The starting design is a 69-residue minibinder of three helices, which lays its second helix across the target, an HTH LytTR-type domain-containing protein from Spirosomataceae. All structures and outcomes here are computed predictions, untested by experiment.

Target: MKTLNKEQLIHVGARKLIPPNDILMLKADVNYTEVFLMDGSKILSSTTIGTIEKRLDGFDFFRVNRSTVVNLKFLDKCSIFSQKSLISVSVNQGQKKLKIAVSRRRQANLSEFLQNKLFVL

Starting binder: NELEEIMKEILKEAEGLSFKEGSRDAKLSILILLYDVKFKGVEYTKEDIKEWYEETKKEIEEMHKKRNQ

Computed backbone of the complex, before any changes:
């Protein structure tokens, strides 16, 4: 069986190397970054969310607000929730949906990010 | 790349819809759908994509009617 599986691993702190596809999202919490994994577990890292976000450059992660970076591969395709001026997106963690606010300023940036991923790569 | 051409045409229409509705919801919703199509790793037919787009467009239009009431 021929395979092209080269998994890149990303250091998320706490001496852990994690494949990007196992990371659902990052959430900043005062002194820690919570690294949410697809299996429902969570890594607490003293590495800042911005540092981990930088290590994820080239993968499809996007900072949707001040405290949250989402893996776009796990966005629900019907995930836009609008109430007046607030937009939210959902990410799927198995059958559970996590709803995350996208700031209005970040909405345009998210659109540009997705468009570049669709047509540049 | 027939799939990419269809996706470009759908995005162009979605930009027009977003401009007409005065919101970014339509474009962003369509971009999320197209991203899922391209990076899911499953082959989709042209008809599947068009069907999903029309369903998404209906949902966006219904959300706009509800918001404006």
């Amino acid at each position: 069986m021929k395979t092209l599986n080269k998994e890149q691993l990303i250091h998320v702190g706490a001496r852990k190397l994690i494949p990007p596809n196992d990371i659902l999202m990052l959430k900043a919490d005062v002194n820690y970054t919570e690294v949410f994994l697809m299996d429902g577990s969570k890594i607490l890292s003293s590495t800042t969310i911005g540092t981990i976000e930088k290590r994820l450059d080239g993968f499809d992660f996007f900072r949707v607000n001040r405290s949250t970076v989402v893996n776009l591969k796990f966005l629900d395709k019907c995930s836009i929730f609008s109430q007046k001026s607030l937009i939210s997106v959902s990410v799927n963690q198995g059958q559970k949906k996590l709803k995350i606010a996208v700031s209005r300023r970040r909405q345009a940036n998210l659109s540009e990010f997705l468009q570049n991923k669709l047509f540049v790569l | 790349n027939e799939l990419e051409e269809i996706m470009k045409e759908i995005l162009k229409e979605a930009e027009g819809l977003s401009f007409k509705e005065g919101s970014r919801d339509a474009k962003l919703s369509i971009l999320i759908l197209l991203y899922d199509v391209k990076f899911k790793g499953v082959e989709y037919t042209k008809e599947d994509i068009k069907e999903w787009y029309e369903e998404t467009k209906k949902e966006i239009e219904e959300m706009h009617k509800k918001r404006n009431q």

Binder L28, L31, I32 and L34 cover a largely hydrophobic target surface that includes L75, I80, L110, L114 and L118. Binder Y35 sits among target L72, K73 and L114 and hydrogen-bonds to D60. The binder also forms hydrogen bonds from D25 and R67 to target S82, from K27 to Q115, and from K38 to the backbone of L118. In helix 1, binder M7, K8 and L11 rest against target F119.

Each step makes swaps in the binder and is compared with the current lead, the best design so far.

Step 1. What happens with L11I in helix 1 and K40N in helix 2?

Result: Predicted affinity holds about level, so the starting design remains the lead. Binder I11 keeps target F119 but loses Q115. N40 hydrogen-bonds to the backbone of target K73, where the lysine had no steady partner. As the pose shifts, binder D25 gains a salt bridge to target R104 while some hydrophobic contacts disappear, so gains and losses may cancel.

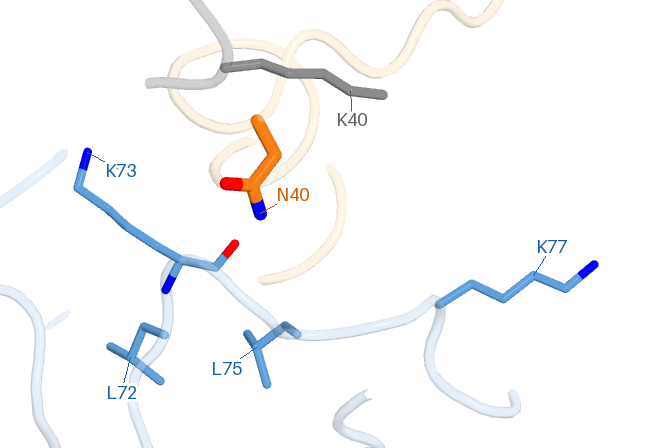
K40N near target L72, K73, L75 and K77, with the old side chain gray, the new one orange and target residues blue. Here and below, any dashes link polar atoms that lie close in one sampled model; the text goes by what most predictions agree on, which may be fewer bonds.

Step 2. How does the binder fare with R24W and K38V, both in helix 2?

Result: Predicted affinity falls. The variant cannot be placed reliably. Tryptophan removes a positive charge near target R104 but adds bulk, while valine cannot make the side-chain hydrogen bond from binder K38 to target L118. Either could be responsible.

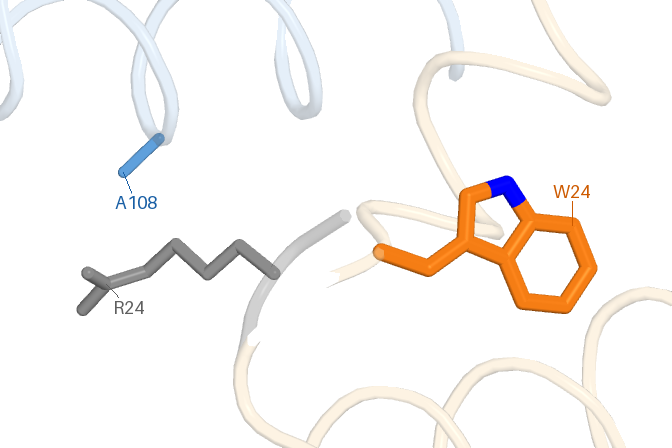
R24W near target A108, with the variant laid onto the earlier design's pose.

Step 3. What comes of R24V together with E59R in helix 3?

Result: There is little change in predicted affinity, and neither swap is kept. Binder V24 only grazes target Q107, and R59 loses the glutamate's faint contact with target C78. Removing the like charge beside target R104 brings no net gain in this pairing.

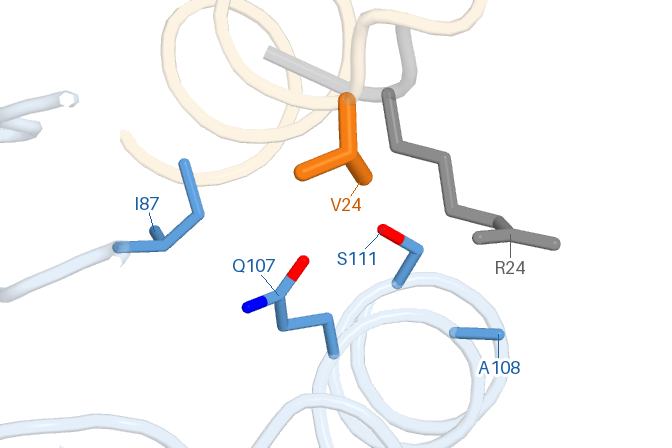
R24V with target I87, Q107, A108 and S111.

Step 4. What do E4V in helix 1 and F39P in helix 2 do?

Result: Predicted affinity falls sharply. The binding pose becomes uncertain. Binder E4 only brushed target F119, whereas F39 lay against K117. Proline removes that ring and tends to disrupt helices, making it the likelier cause, though it is not tested alone.

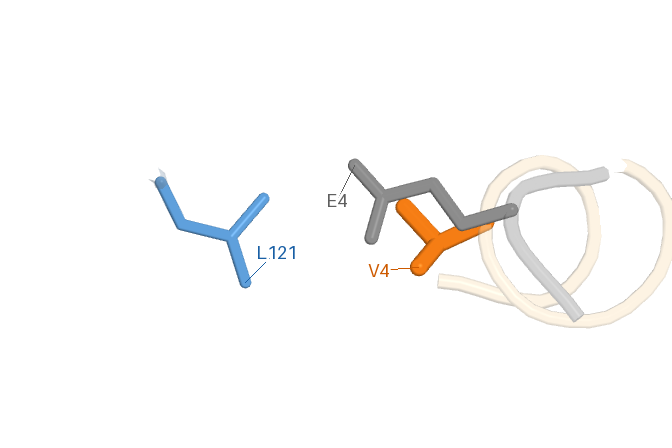
E4V beside target L121.

Step 5. Suppose the swaps are K8W in helix 1 and Y35I in helix 2?

Result: The pair lowers predicted affinity. No dependable pose emerges. Isoleucine lacks both the hydroxyl that bonded to target D60 and the ring that met L72, K73 and L114. That is a plausible cost, but the tryptophan replacing binder K8 beside target F119 may contribute.

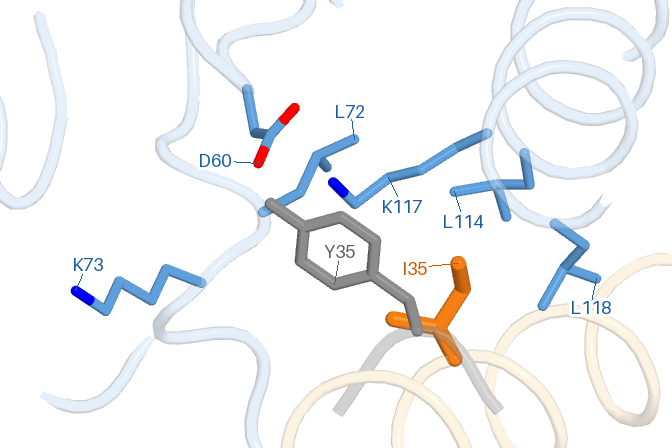
Y35I among target D60, L72, K73, L114, K117 and L118.

Step 6. How do Y35T and K40E, both in helix 2, compare with the lead?

Result: Predicted affinity falls steeply. Again the placement is unreliable. Threonine has a hydroxyl but is probably too short to reach target D60 or fill the tyrosine's space. K40E also reverses a charge, so the blame cannot be assigned.

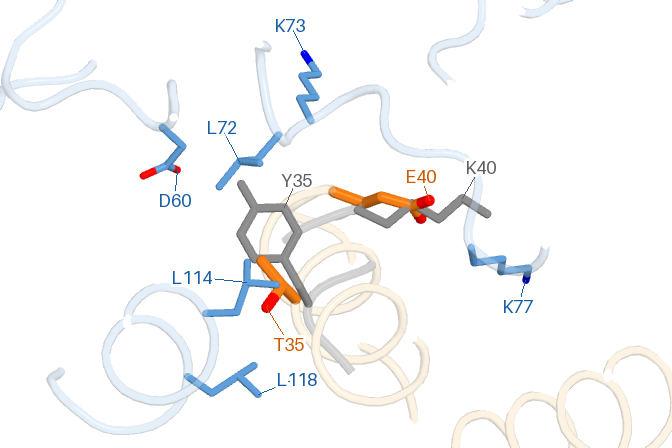
Y35T and K40E with target D60, L72, K73, K77, L114 and L118.

Step 7. What about K40L alone?

Result: Predicted affinity falls. Binder K40 had no steady target contact, yet leucine leaves the pose in doubt. Lysine and the asparagine of step 1 can both donate hydrogen bonds, unlike leucine or glutamate, so this position may prefer a donor.

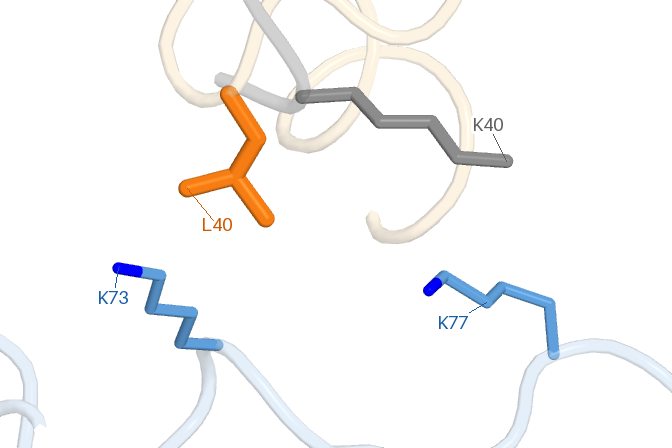
K40L near target K73 and K77.

Step 8. What follows from M7L in helix 1 with R24M in helix 2?

Result: Predicted affinity rises, and this variant becomes the current lead. Binder L7 loses the methionine's contact with target F119. M24 lies against target Q107 and hydrogen-bonds to it through its own backbone, while binder D25 gains a salt bridge to R104 and a hydrogen bond to Q107. An uncharged, flexible side chain may suit position 24 by avoiding repulsion while reaching farther than valine, although the two swaps are not separated.

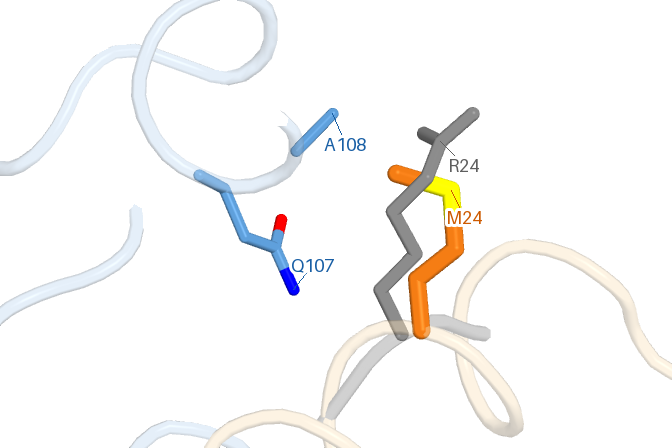
R24M with target Q107 and A108.

Step 9. How does W52F in helix 3 affect the current lead?

Result: Predicted affinity rises, so F52 joins L7 and M24 in the lead. Both rings rest against target K77, and no other contact changes. The smaller ring may fit better there or within the binder, but the contacts do not explain the gain.

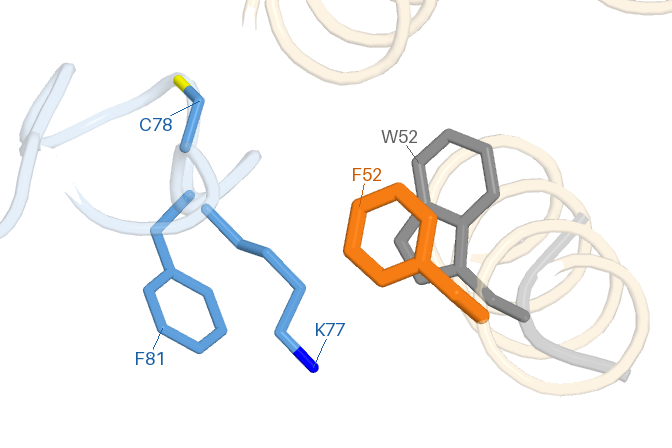
W52F with target K77, C78 and F81.

Step 10. What is the effect of F39L in helix 2?

Result: This swap causes a large fall in predicted affinity. Binder F39 lay against target K117 and L118, whereas leucine meets K73. Farther along the helix, binder E21 and D25 lose target R104, and D25 also loses Q107. The broad aromatic ring may help seat the whole helix.

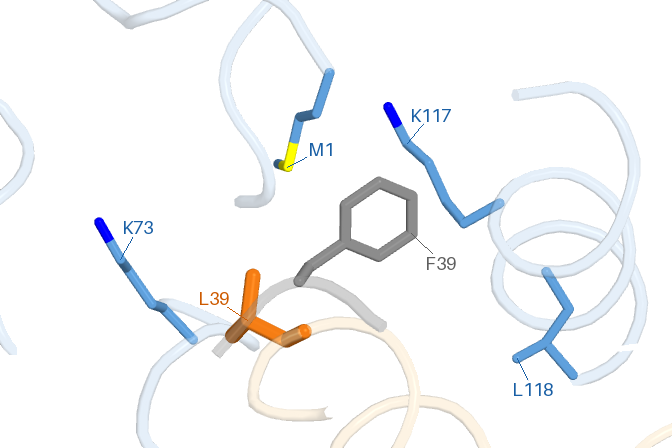
F39L with target M1, K73, K117 and L118.

Step 11. And if F39L is combined with H64Y in helix 3?

Result: Predicted affinity falls far below the lead's. No trustworthy pose is found. Binder H64 had no steady target contact, and losing the F39 ring was already costly alone, so the tyrosine's role cannot be read from this pair.

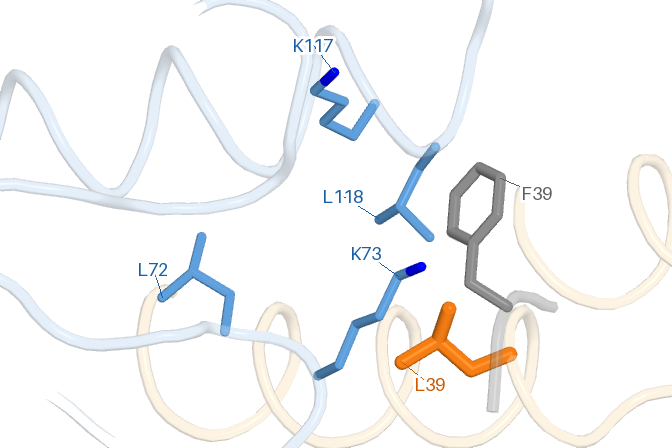
F39L near target L72, K73, K117 and L118.

Step 12. What does H64Y do by itself?

Result: Predicted affinity falls sharply. Neither histidine nor tyrosine makes steady contact with the target, though binder D25 loses its hydrogen bond to target Q107. The effect appears indirect, and the contacts do little to explain its size.

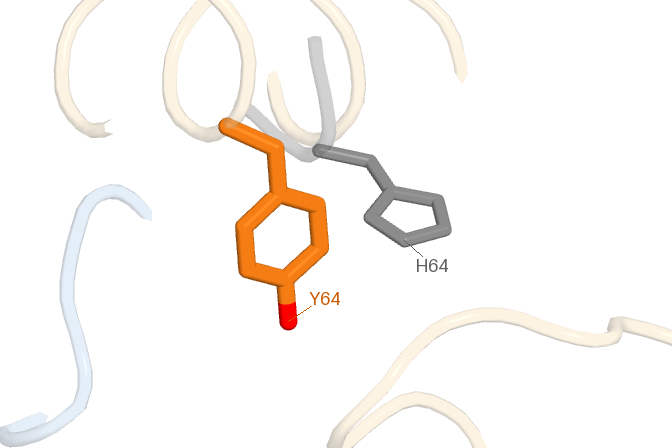
H64Y, with the old binder laid onto the new pose and no target residue close enough to draw.

Step 13. What happens when E21D shortens a side chain in helix 2?

Result: The fall in predicted affinity is large. Binder E21 lay against target R104, but aspartate finds no steady partner, and the bond from binder D25 to target Q107 disappears. Since the charge is unchanged, glutamate's extra reach or greater helix preference probably matters.

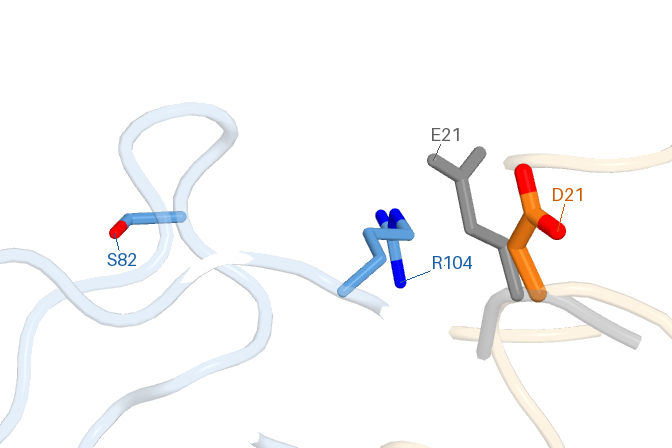
E21D with target S82 and R104.

Step 14. How do L17M, in the loop before helix 2, and A26I, within that helix, turn out?

Result: Predicted affinity rises, and both swaps enter the current lead. Neither position steadily touches the target before or after. However, binder E4 and L7 replace K8 and L11 against target F119, and binder M24 lies against Q107 while L28 leaves it. Altered packing within the binder may adjust its helices, but neither swap can be credited individually.

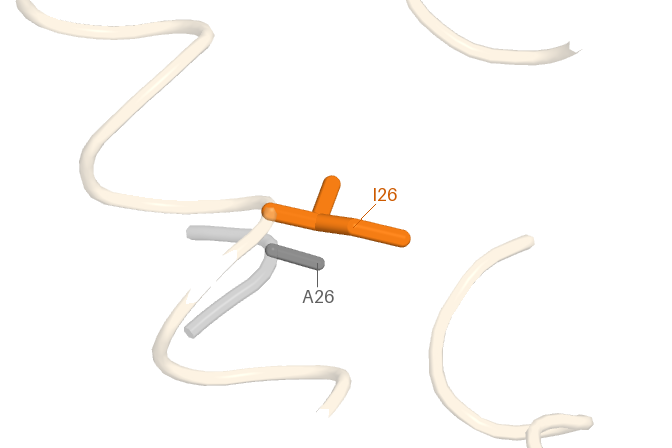
A26I, with no target residue close enough to draw.

Step 15. What comes of D36N in helix 2 alongside H64Y?

Result: Predicted affinity falls a long way. Binder D36 had no steady contact in this lead, and asparagine adds a hydrogen bond to the backbone of target D76. The pose shifts, however, and binder E21 loses target R104. Y64 still has no steady partner and was costly alone, so the effect of D36N is unclear.

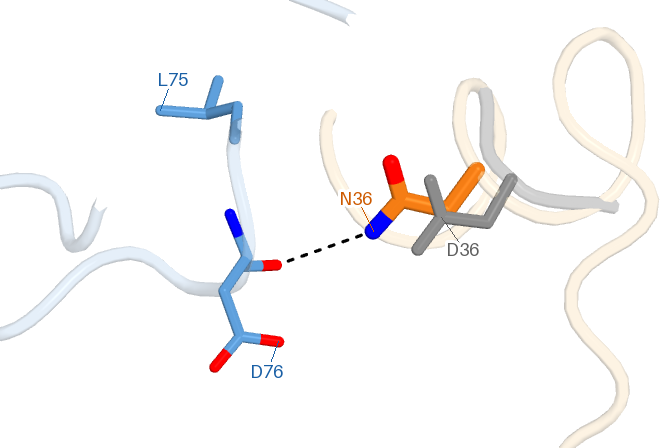
D36N with target L75 and D76.

Step 16. How do F39L and H64Y behave in the lead that now carries M17 and I26?

Result: Predicted affinity again falls sharply. Binder L39 meets target L118 instead of K117, and Y64 makes no steady contact. Binder E21 loses target R104, while F119 returns to binder K8 and L11. The new background does not rescue these two swaps.

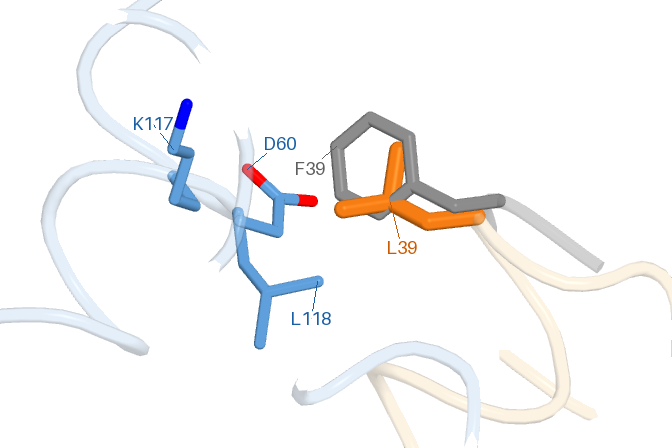
F39L with target D60, K117 and L118.

Step 17. What about D36N paired with F39L?

Result: A steep fall in predicted affinity follows. Binder N36 bonds to the backbone of target D76, L39 touches K117 and L118, and K40 bonds to the backbone of L72 and L75. Yet the pose shifts, and binder M24 loses its hydrogen bond to target Q107. Gains at one end of the helix may come at the other end's expense.

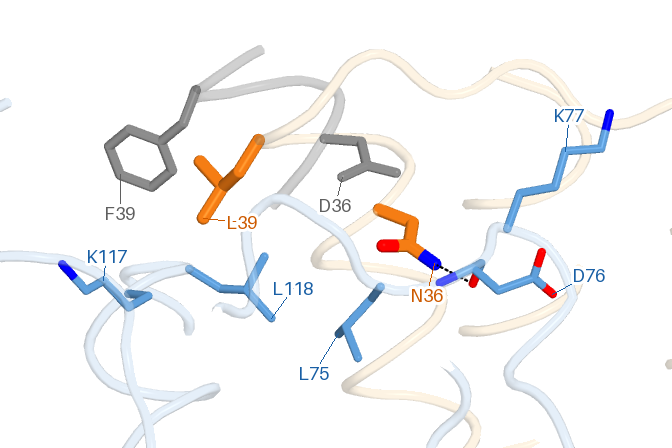
F39L and D36N with target L75, D76, K77, K117 and L118.

Step 18. What do M24E and D36N, both in helix 2, do together?

Result: Predicted affinity falls markedly. Glutamate might seem suited to nearby target R104, but binder E24 merely grazes Q107, losing the methionine's packing and backbone hydrogen bond. N36 again bonds to the backbone of target D76 in a shifted pose, and binder E21 loses R104. Either swap could drive the loss.

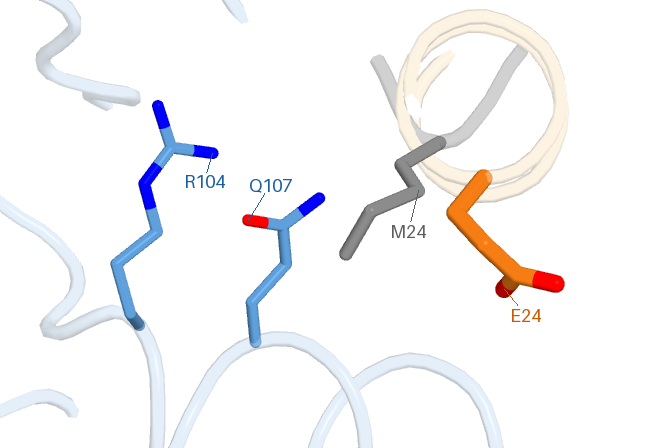
M24E with target R104 and Q107.

The best design overall comes from step 14. It carries M7L, L17M, R24M, A26I and W52F, with a confidently modelled interface and a predicted affinity far above that of the start.

Final binder: NELEEILKEILKEAEGMSFKEGSMDIKLSILILLYDVKFKGVEYTKEDIKEFYEETKKEIEEMHKKRNQ

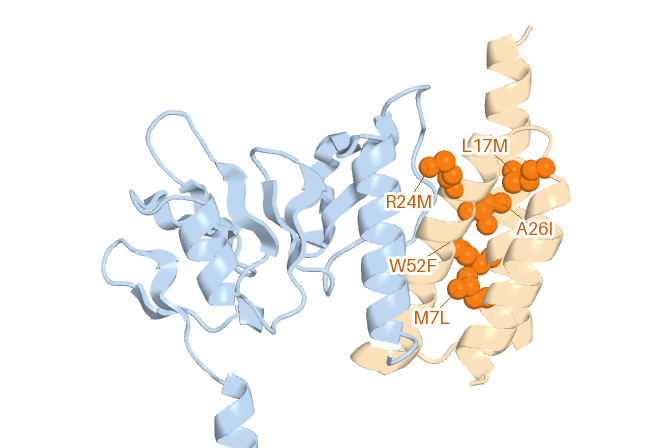
The final complex, with the target pale blue, the binder pale orange and side chains that differ from the start as orange spheres.

The predictions favor a binder whose second helix is held at both ends. In the middle, hydrophobic binder L28, L31, I32 and L34 cover target L75, L110, L114 and L118, with K27 bonding to Q115, though these positions are never varied. At one end, the favored residues are a full-length glutamate at binder position 21 against target R104, an aspartate at 25 linking R104, S82 and Q107, and an uncharged methionine at 24 against Q107.

At the other end, the predictions favor keeping binder Y35 for target D60 and its neighbors, K38 for L118, F39 for K117, and a hydrogen-bond donor at 40 for the backbone of K73. Phenylalanine is preferred to tryptophan at binder position 52, beside target K77. Away from the interface, histidine is preferred to tyrosine at 64, and M17 and I26 help as a pair.

The clearest swaps to avoid are E21D, F39L, K40L and H64Y, each of which lowers predicted affinity alone. Replacing binder Y35 or K38, placing proline at 39, placing tryptophan or glutamate at 24, and D36N are disfavored only in combinations. The predictions favor keeping the whole helix seated over adding a hydrogen bond that comes with a shifted pose.